# Substitutions in a nanobody modelled against a Plasmodium RRM domain

The surface covered by the nanobody lay on an RRM domain-containing protein from Plasmodium. It comprised two helical stretches and their adjoining loops, and was rich in aromatic and aliphatic side chains, with a few polar amides among them. All structures and binding changes described here were computational predictions rather than experimental observations.

Target sequence: MGNIYAPKDFDEDSTIVVCNFPQKTTISECKNFMQWIGPVIKVEKIPSFMQENNYLVVFCNPYFAKAALEIPLFYENKTKLFTRAVEKRETLWQNINDMITTNMNFFS

Starting nanobody sequence: QVQLQESGGGLVQAGGSLRLTCALSERISSIRFLGWFRQPPGKEREFVASLNVRYDYAHYTDSVKGRFTISRDNAENTLYLQMNSLKTEDTAVYYCAALTPSSPFSGFDFDYWGQGTQVTVSS

Residues were numbered sequentially along each chain, not by an antibody scheme. In the starting model, target W36 was surrounded by binder F33, F47, S50, H59, F105 and F110. CDR2 extended over target Q35 to P39 and the helix bearing Y63, F64 and A67, while CDR3 lay along the target loop containing P72 to F74 and N77. Each mutant was built from, and compared with, the best design so far, termed the incumbent.

## R32M

Binder R32, in CDR1, rested against target I71. With methionine there, predicted target engagement was reduced relative to the starting design. No reliable pose emerged, so it remained unclear why a side chain that seemingly suited isoleucine fared worse. Arginine was retained.

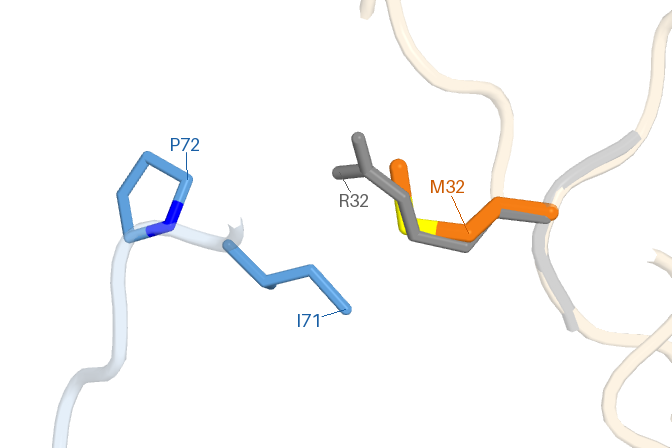
R32M is overlaid on the earlier pose near target I71 and P72, with the old side chain gray, the new one orange and target residues blue. These views use one predicted model apiece and draw its polar contacts as dashes; some don't hold up in repeat predictions, and the text doesn't count them.

## S106A

In CDR3, S106 touched target F74 and N77 and hydrogen-bonded to the latter. The predicted affinity of S106A showed no real departure from the incumbent, which was kept. Alanine contacted only N77 and lacked the hydroxyl, suggesting that the hydrogen bond contributed little.

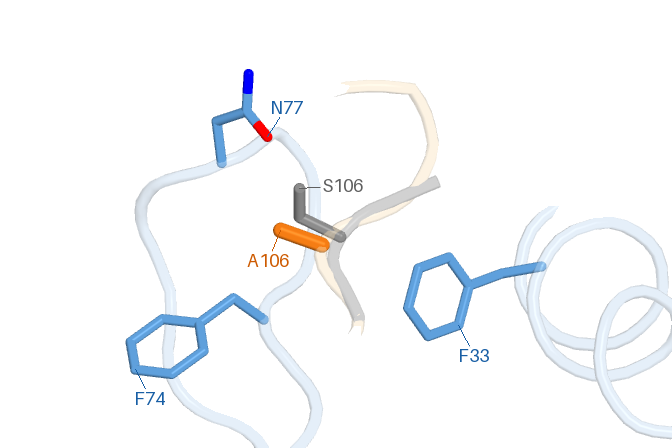
S106A is shown with target F33, F74 and N77.

## N52F + D109Q

N52, in CDR2, hydrogen-bonded to the backbone of target I37, and D109, in CDR3, lay against target N77. After both substitutions, the binder was predicted to bind far more tightly, and this mutant became the incumbent. F52 packed against target I37, A67 and I71, Q109 still met N77, and binder F33 lost contact with target W36. Covering three nonpolar residues with a ring plausibly outweighed the lost hydrogen bond, although this mutant could not separate that effect from the removal of charge at 109.

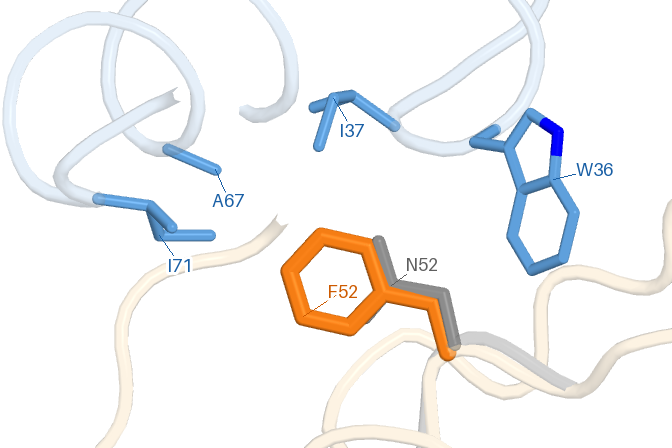
N52F is shown with target W36, I37, A67 and I71.

## Y57L + H59S

Within CDR2, Y57 hydrogen-bonded to the backbone of target Q35 and covered I37, G38, P39 and F64, while H59 touched target Q35 and W36. Replacing them with leucine and serine greatly reduced predicted engagement, and the mutant could not be placed with confidence. Losing two rings probably left this surface poorly covered, but neither substitution could be blamed individually.

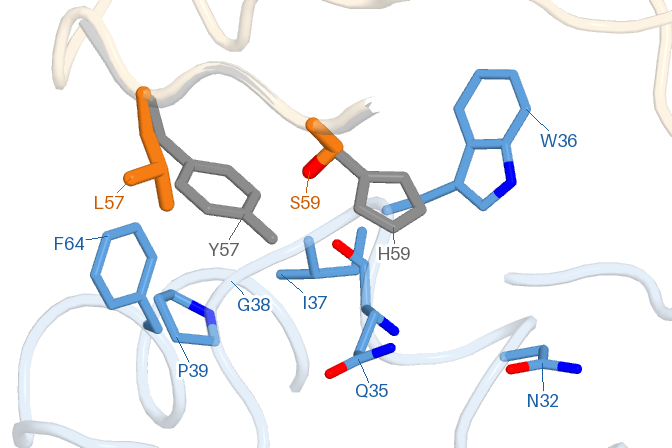
Y57L + H59S is overlaid on the earlier pose near target Q35 to P39 and F64.

## Y55F + F105W

Y55, in CDR2, lay against target Y63 and F64. F105, in CDR3, nestled among target F33, W36, I37 and L73, and its backbone hydrogen-bonded to those of P72 and F74. Predicted affinity for the double mutant declined steeply from the incumbent, with no dependable pose. The larger indole may have crowded the site, though loss of the hydroxyl at 55 could also have contributed.

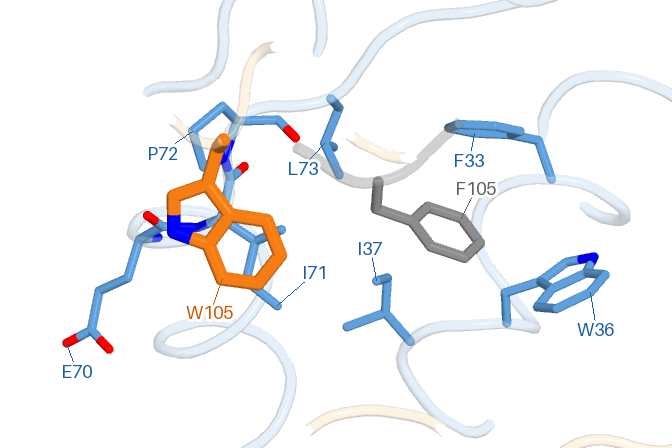
F105W is overlaid on the earlier pose near target F33, W36, I37 and L73.

## S50F + F105I

This mutant enlarged S50, a CDR2 residue touching target W36, and exchanged the F105 ring in its nonpolar pocket for isoleucine. It was expected to bind far more loosely, and its orientation was unresolved. Phenylalanine might have crowded W36, or the branched isoleucine might have filled the pocket poorly.

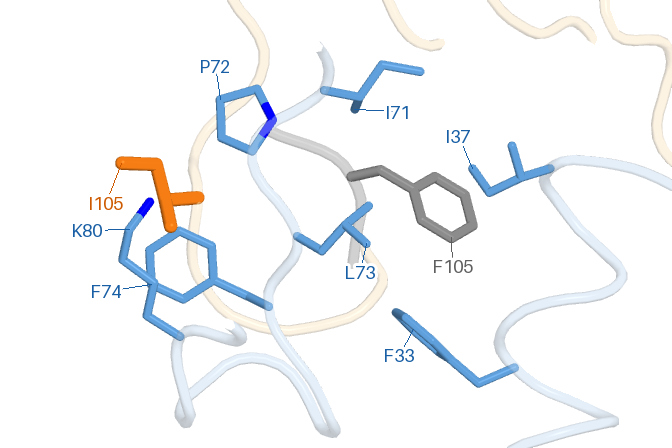
F105I is overlaid on the earlier pose near target F33, I37, L73 and F74.

## F52A

F52 spanned target I37, A67 and I71. Truncation to alanine left predicted engagement far below that of the incumbent. A52 only grazed target W36 and I37. New contacts arose elsewhere: binder R54 formed a salt bridge and Y55 a hydrogen bond with target E70, and Y57 reached target W36. These evidently did not compensate. Because Q109 was still present, the result pointed to the ring at 52 as a major contributor.

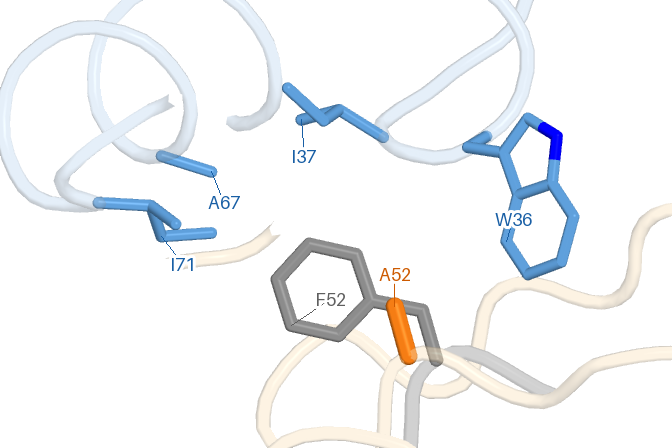
F52A is shown with target W36, I37, A67 and I71.

## F52R

The same ring, with its three aliphatic partners, was next replaced by arginine. Computed affinity fell sharply, and no convincing pose was found. Size alone appeared insufficient, presumably because this patch offered nothing to offset a buried charge.

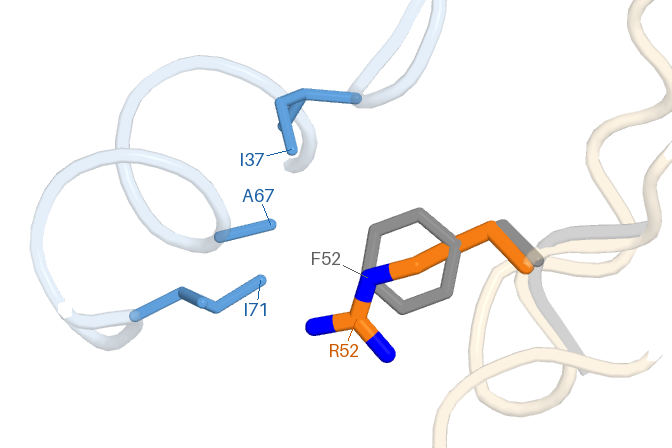
F52R is shown with target I37, A67 and I71.

## F52V + F105H

Both of these phenylalanines contacted target I37, with F52 extending to A67 and I71 and F105 to target F33, W36 and L73. After substitution by valine and histidine, the binder was predicted to bind much more weakly. It adopted a different pose, in which V52 touched target I37 and F64 and H105 made no stable contact. Smaller or more polar replacements at both sites apparently could not hold the original orientation.

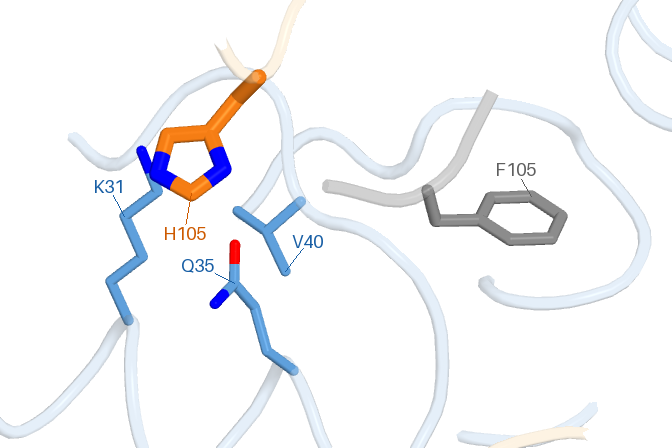
F105H is shown near target K31, Q35 and V40, with the previous binder overlaid on the mutant's pose.

## S50N + Y57S

S50 bordered target W36, and Y57 bonded to the target Q35 backbone while covering I37 to P39 and F64. The pair of substitutions strongly reduced modelled engagement and yielded no trustworthy pose. Serine could hardly have matched the reach of tyrosine, but the part played by N50 could not be judged from this mutant.

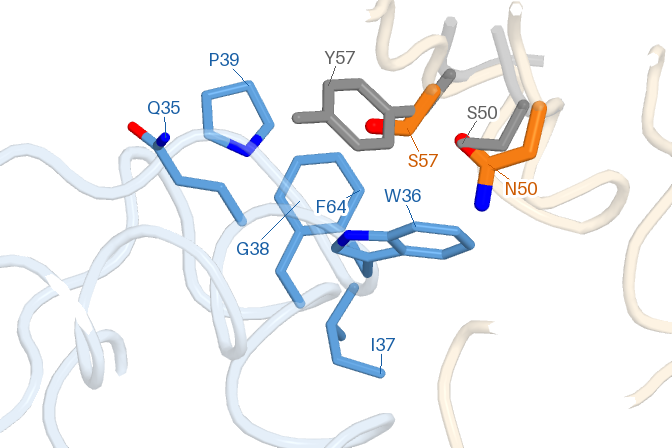
S50N + Y57S is shown with target Q35 to P39 and F64.

## S50N

Here the serine beside target W36 was changed to asparagine alone. Predicted affinity improved over the incumbent, and S50N was carried forward alongside N52F + D109Q. N50 still contacted W36, and binder F33 gained a contact with target I71. The somewhat larger amide may have fitted the tryptophan more closely or adjusted the neighbouring loops. The result also implicated Y57S in the preceding loss.

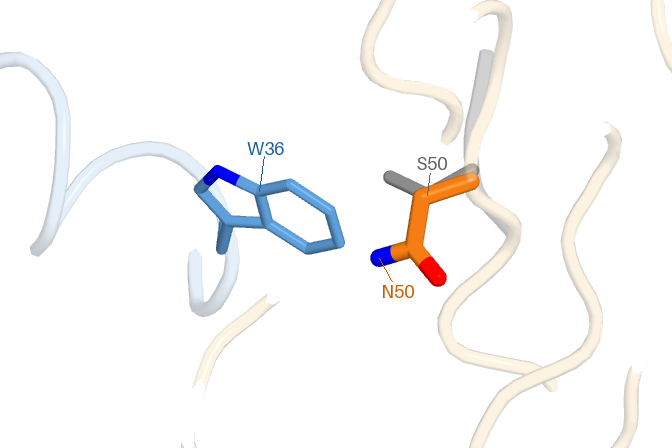
S50N is shown with target W36.

## Y55R + Y57R

These CDR2 tyrosines together covered target Y63, F64, Q35 and I37 to P39. With arginine at both positions, the binder was expected to bind far more loosely, and no pose was well supported. Two flexible, charged side chains were probably poor substitutes for flat rings on this largely nonpolar surface.

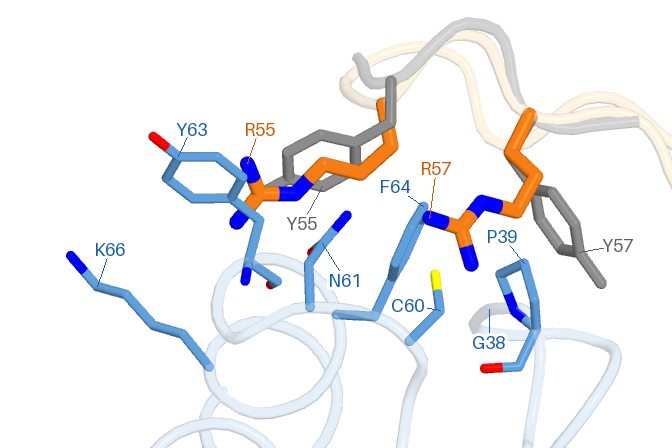
Y55R + Y57R is overlaid on the earlier pose near target G38, P39, Y63 and F64.

## F105P

F105 combined side-chain packing around target W36 with backbone hydrogen bonds to target P72 and F74. Proline markedly reduced predicted engagement, leaving the pose uncertain. It removed both the aromatic ring and the backbone NH, and so probably disrupted both kinds of interaction.

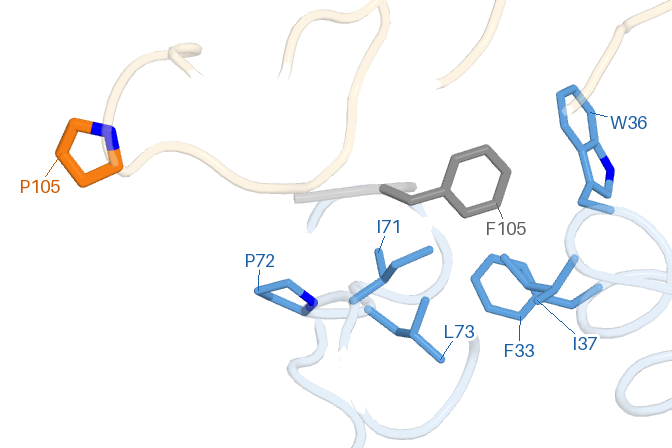
F105P is overlaid on the earlier pose near target F33, W36, I37, P72 and L73.

## S106W

In the incumbent, S106 lay against target F74 and N77. Predicted affinity for S106W showed a large decline. Tryptophan touched the same two residues, so the contacts did not explain the loss. Since alanine had been tolerated, bulk beside F105 may have strained the loop.

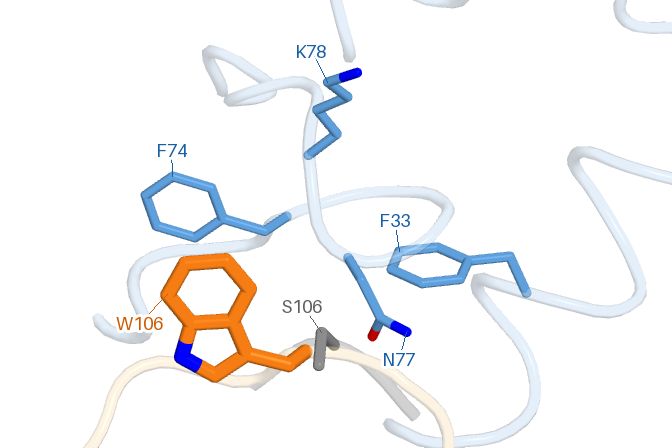
S106W is shown with target F33, F74, N77 and K78.

## F110M

F110, in CDR3, was among the residues surrounding target W36. After F110M, the binder was predicted to bind about as before, and the incumbent was kept. Methionine made no persistent target contact, which suggested that this contact with W36 was dispensable.

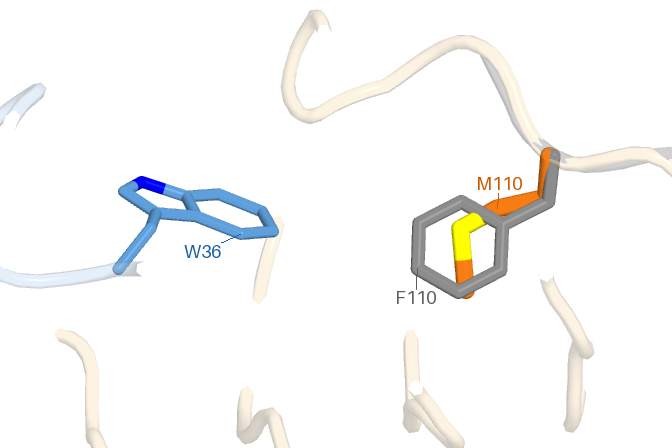
F110M is shown with target W36.

## R32L + F105P

This mutant replaced R32, which touched target I71, and again placed proline at the F105 site between target W36 and the P72 to F74 loop. Predicted engagement was greatly reduced, with no credible pose. F105P alone had done the same, so little could be learned about leucine at 32.

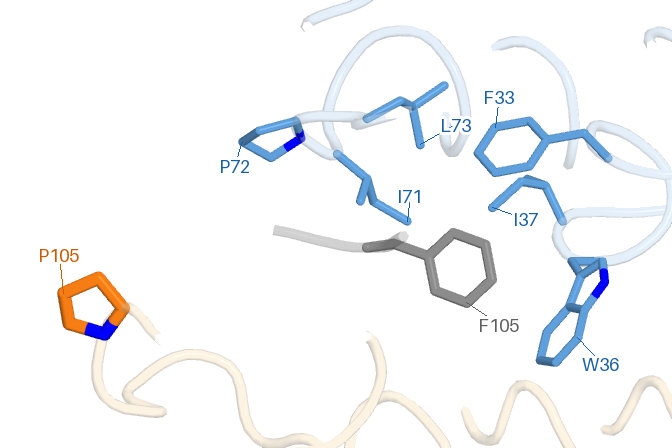
F105P, from the double mutant, is overlaid on the earlier pose near target F33, W36, I37 and L73.

## F105Y

Tyrosine added only a hydroxyl to the ring held among target F33, W36, I37 and L73. Computed affinity dropped far below the incumbent, and the binder could not be positioned reliably. The pocket seemingly had no room or polar partner for the hydroxyl, consistent with the losses in every other mutant altered at 105.

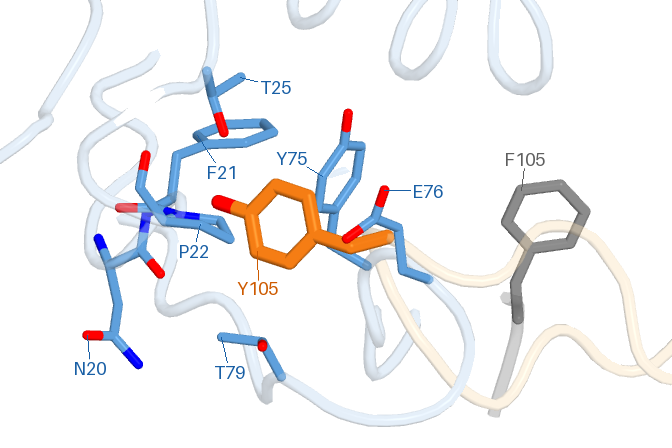
F105Y is overlaid on the earlier pose, with target F21, P22, Y75 and E76 among the residues drawn.

## G107F

G107, in CDR3, made only marginal contact with target W36. After G107F, the binder was expected to bind much more loosely, and no pose was established. The ring may have collided with the residues around W36, or the loop may have required the backbone freedom of glycine.

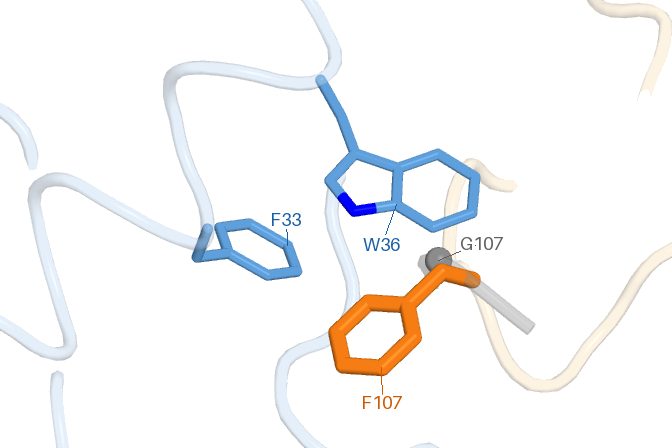
G107F is shown with target F33 and W36.

## Y57W

Y57 hydrogen-bonded to the target Q35 backbone and packed against Q35, I37, G38, P39 and F64. Tryptophan greatly reduced predicted engagement. It preserved the hydrogen bond and the contacts with G38, P39 and F64, but no longer packed against Q35 or I37. The particular shape of tyrosine therefore seemed to matter beyond aromaticity and hydrogen bonding.

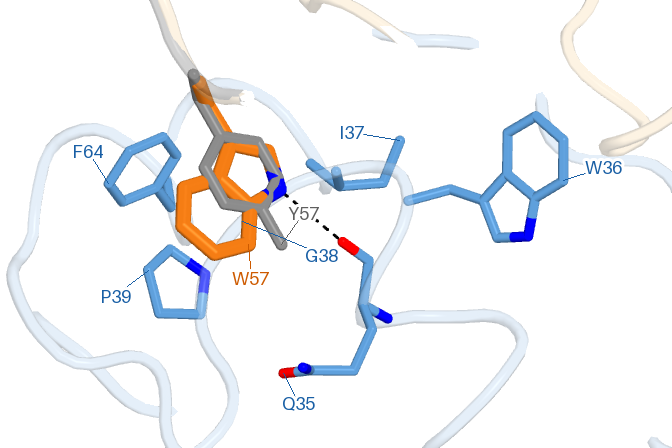
Y57W is shown with target Q35 to P39 and F64.

## The design carrying S50N + N52F + D109Q

The best design overall carried these three substitutions. It was predicted to bind far better than the starting nanobody, although its modelled interface was only moderately confident.

Final nanobody sequence: QVQLQESGGGLVQAGGSLRLTCALSERISSIRFLGWFRQPPGKEREFVANLFVRYDYAHYTDSVKGRFTISRDNAENTLYLQMNSLKTEDTAVYYCAALTPSSPFSGFQFDYWGQGTQVTVSS

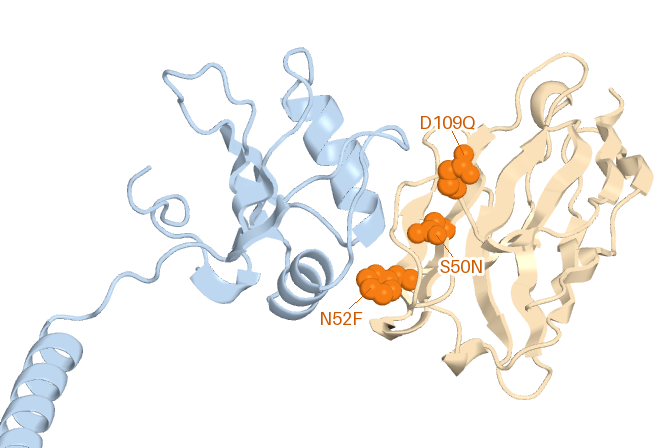
The final complex is shown with the target pale blue, the binder pale orange and the substituted side chains as orange spheres.

Taken together, the predictions favored three aromatic anchors on the binder. These were phenylalanine at 52 over target I37, A67 and I71; tyrosine at 57 along target Q35 to P39 and F64; and phenylalanine at 105 among target F33, W36, I37 and L73, with its backbone bonded to P72 and F74. Around them, the models preferred asparagine to serine at 50, a small residue at 106, glycine at 107 and arginine over methionine at 32. Position 110 tolerated methionine. Y55, H59 and Q109 were retained, but none was varied alone.

The predictions disfavored shrinking the anchors, introducing charge at 52 and adding bulk at 106 or 107. Even the aromatic exchanges F105Y and Y57W were costly in the models, suggesting that this surface called for rings of closely matched shape rather than simply more hydrophobic bulk.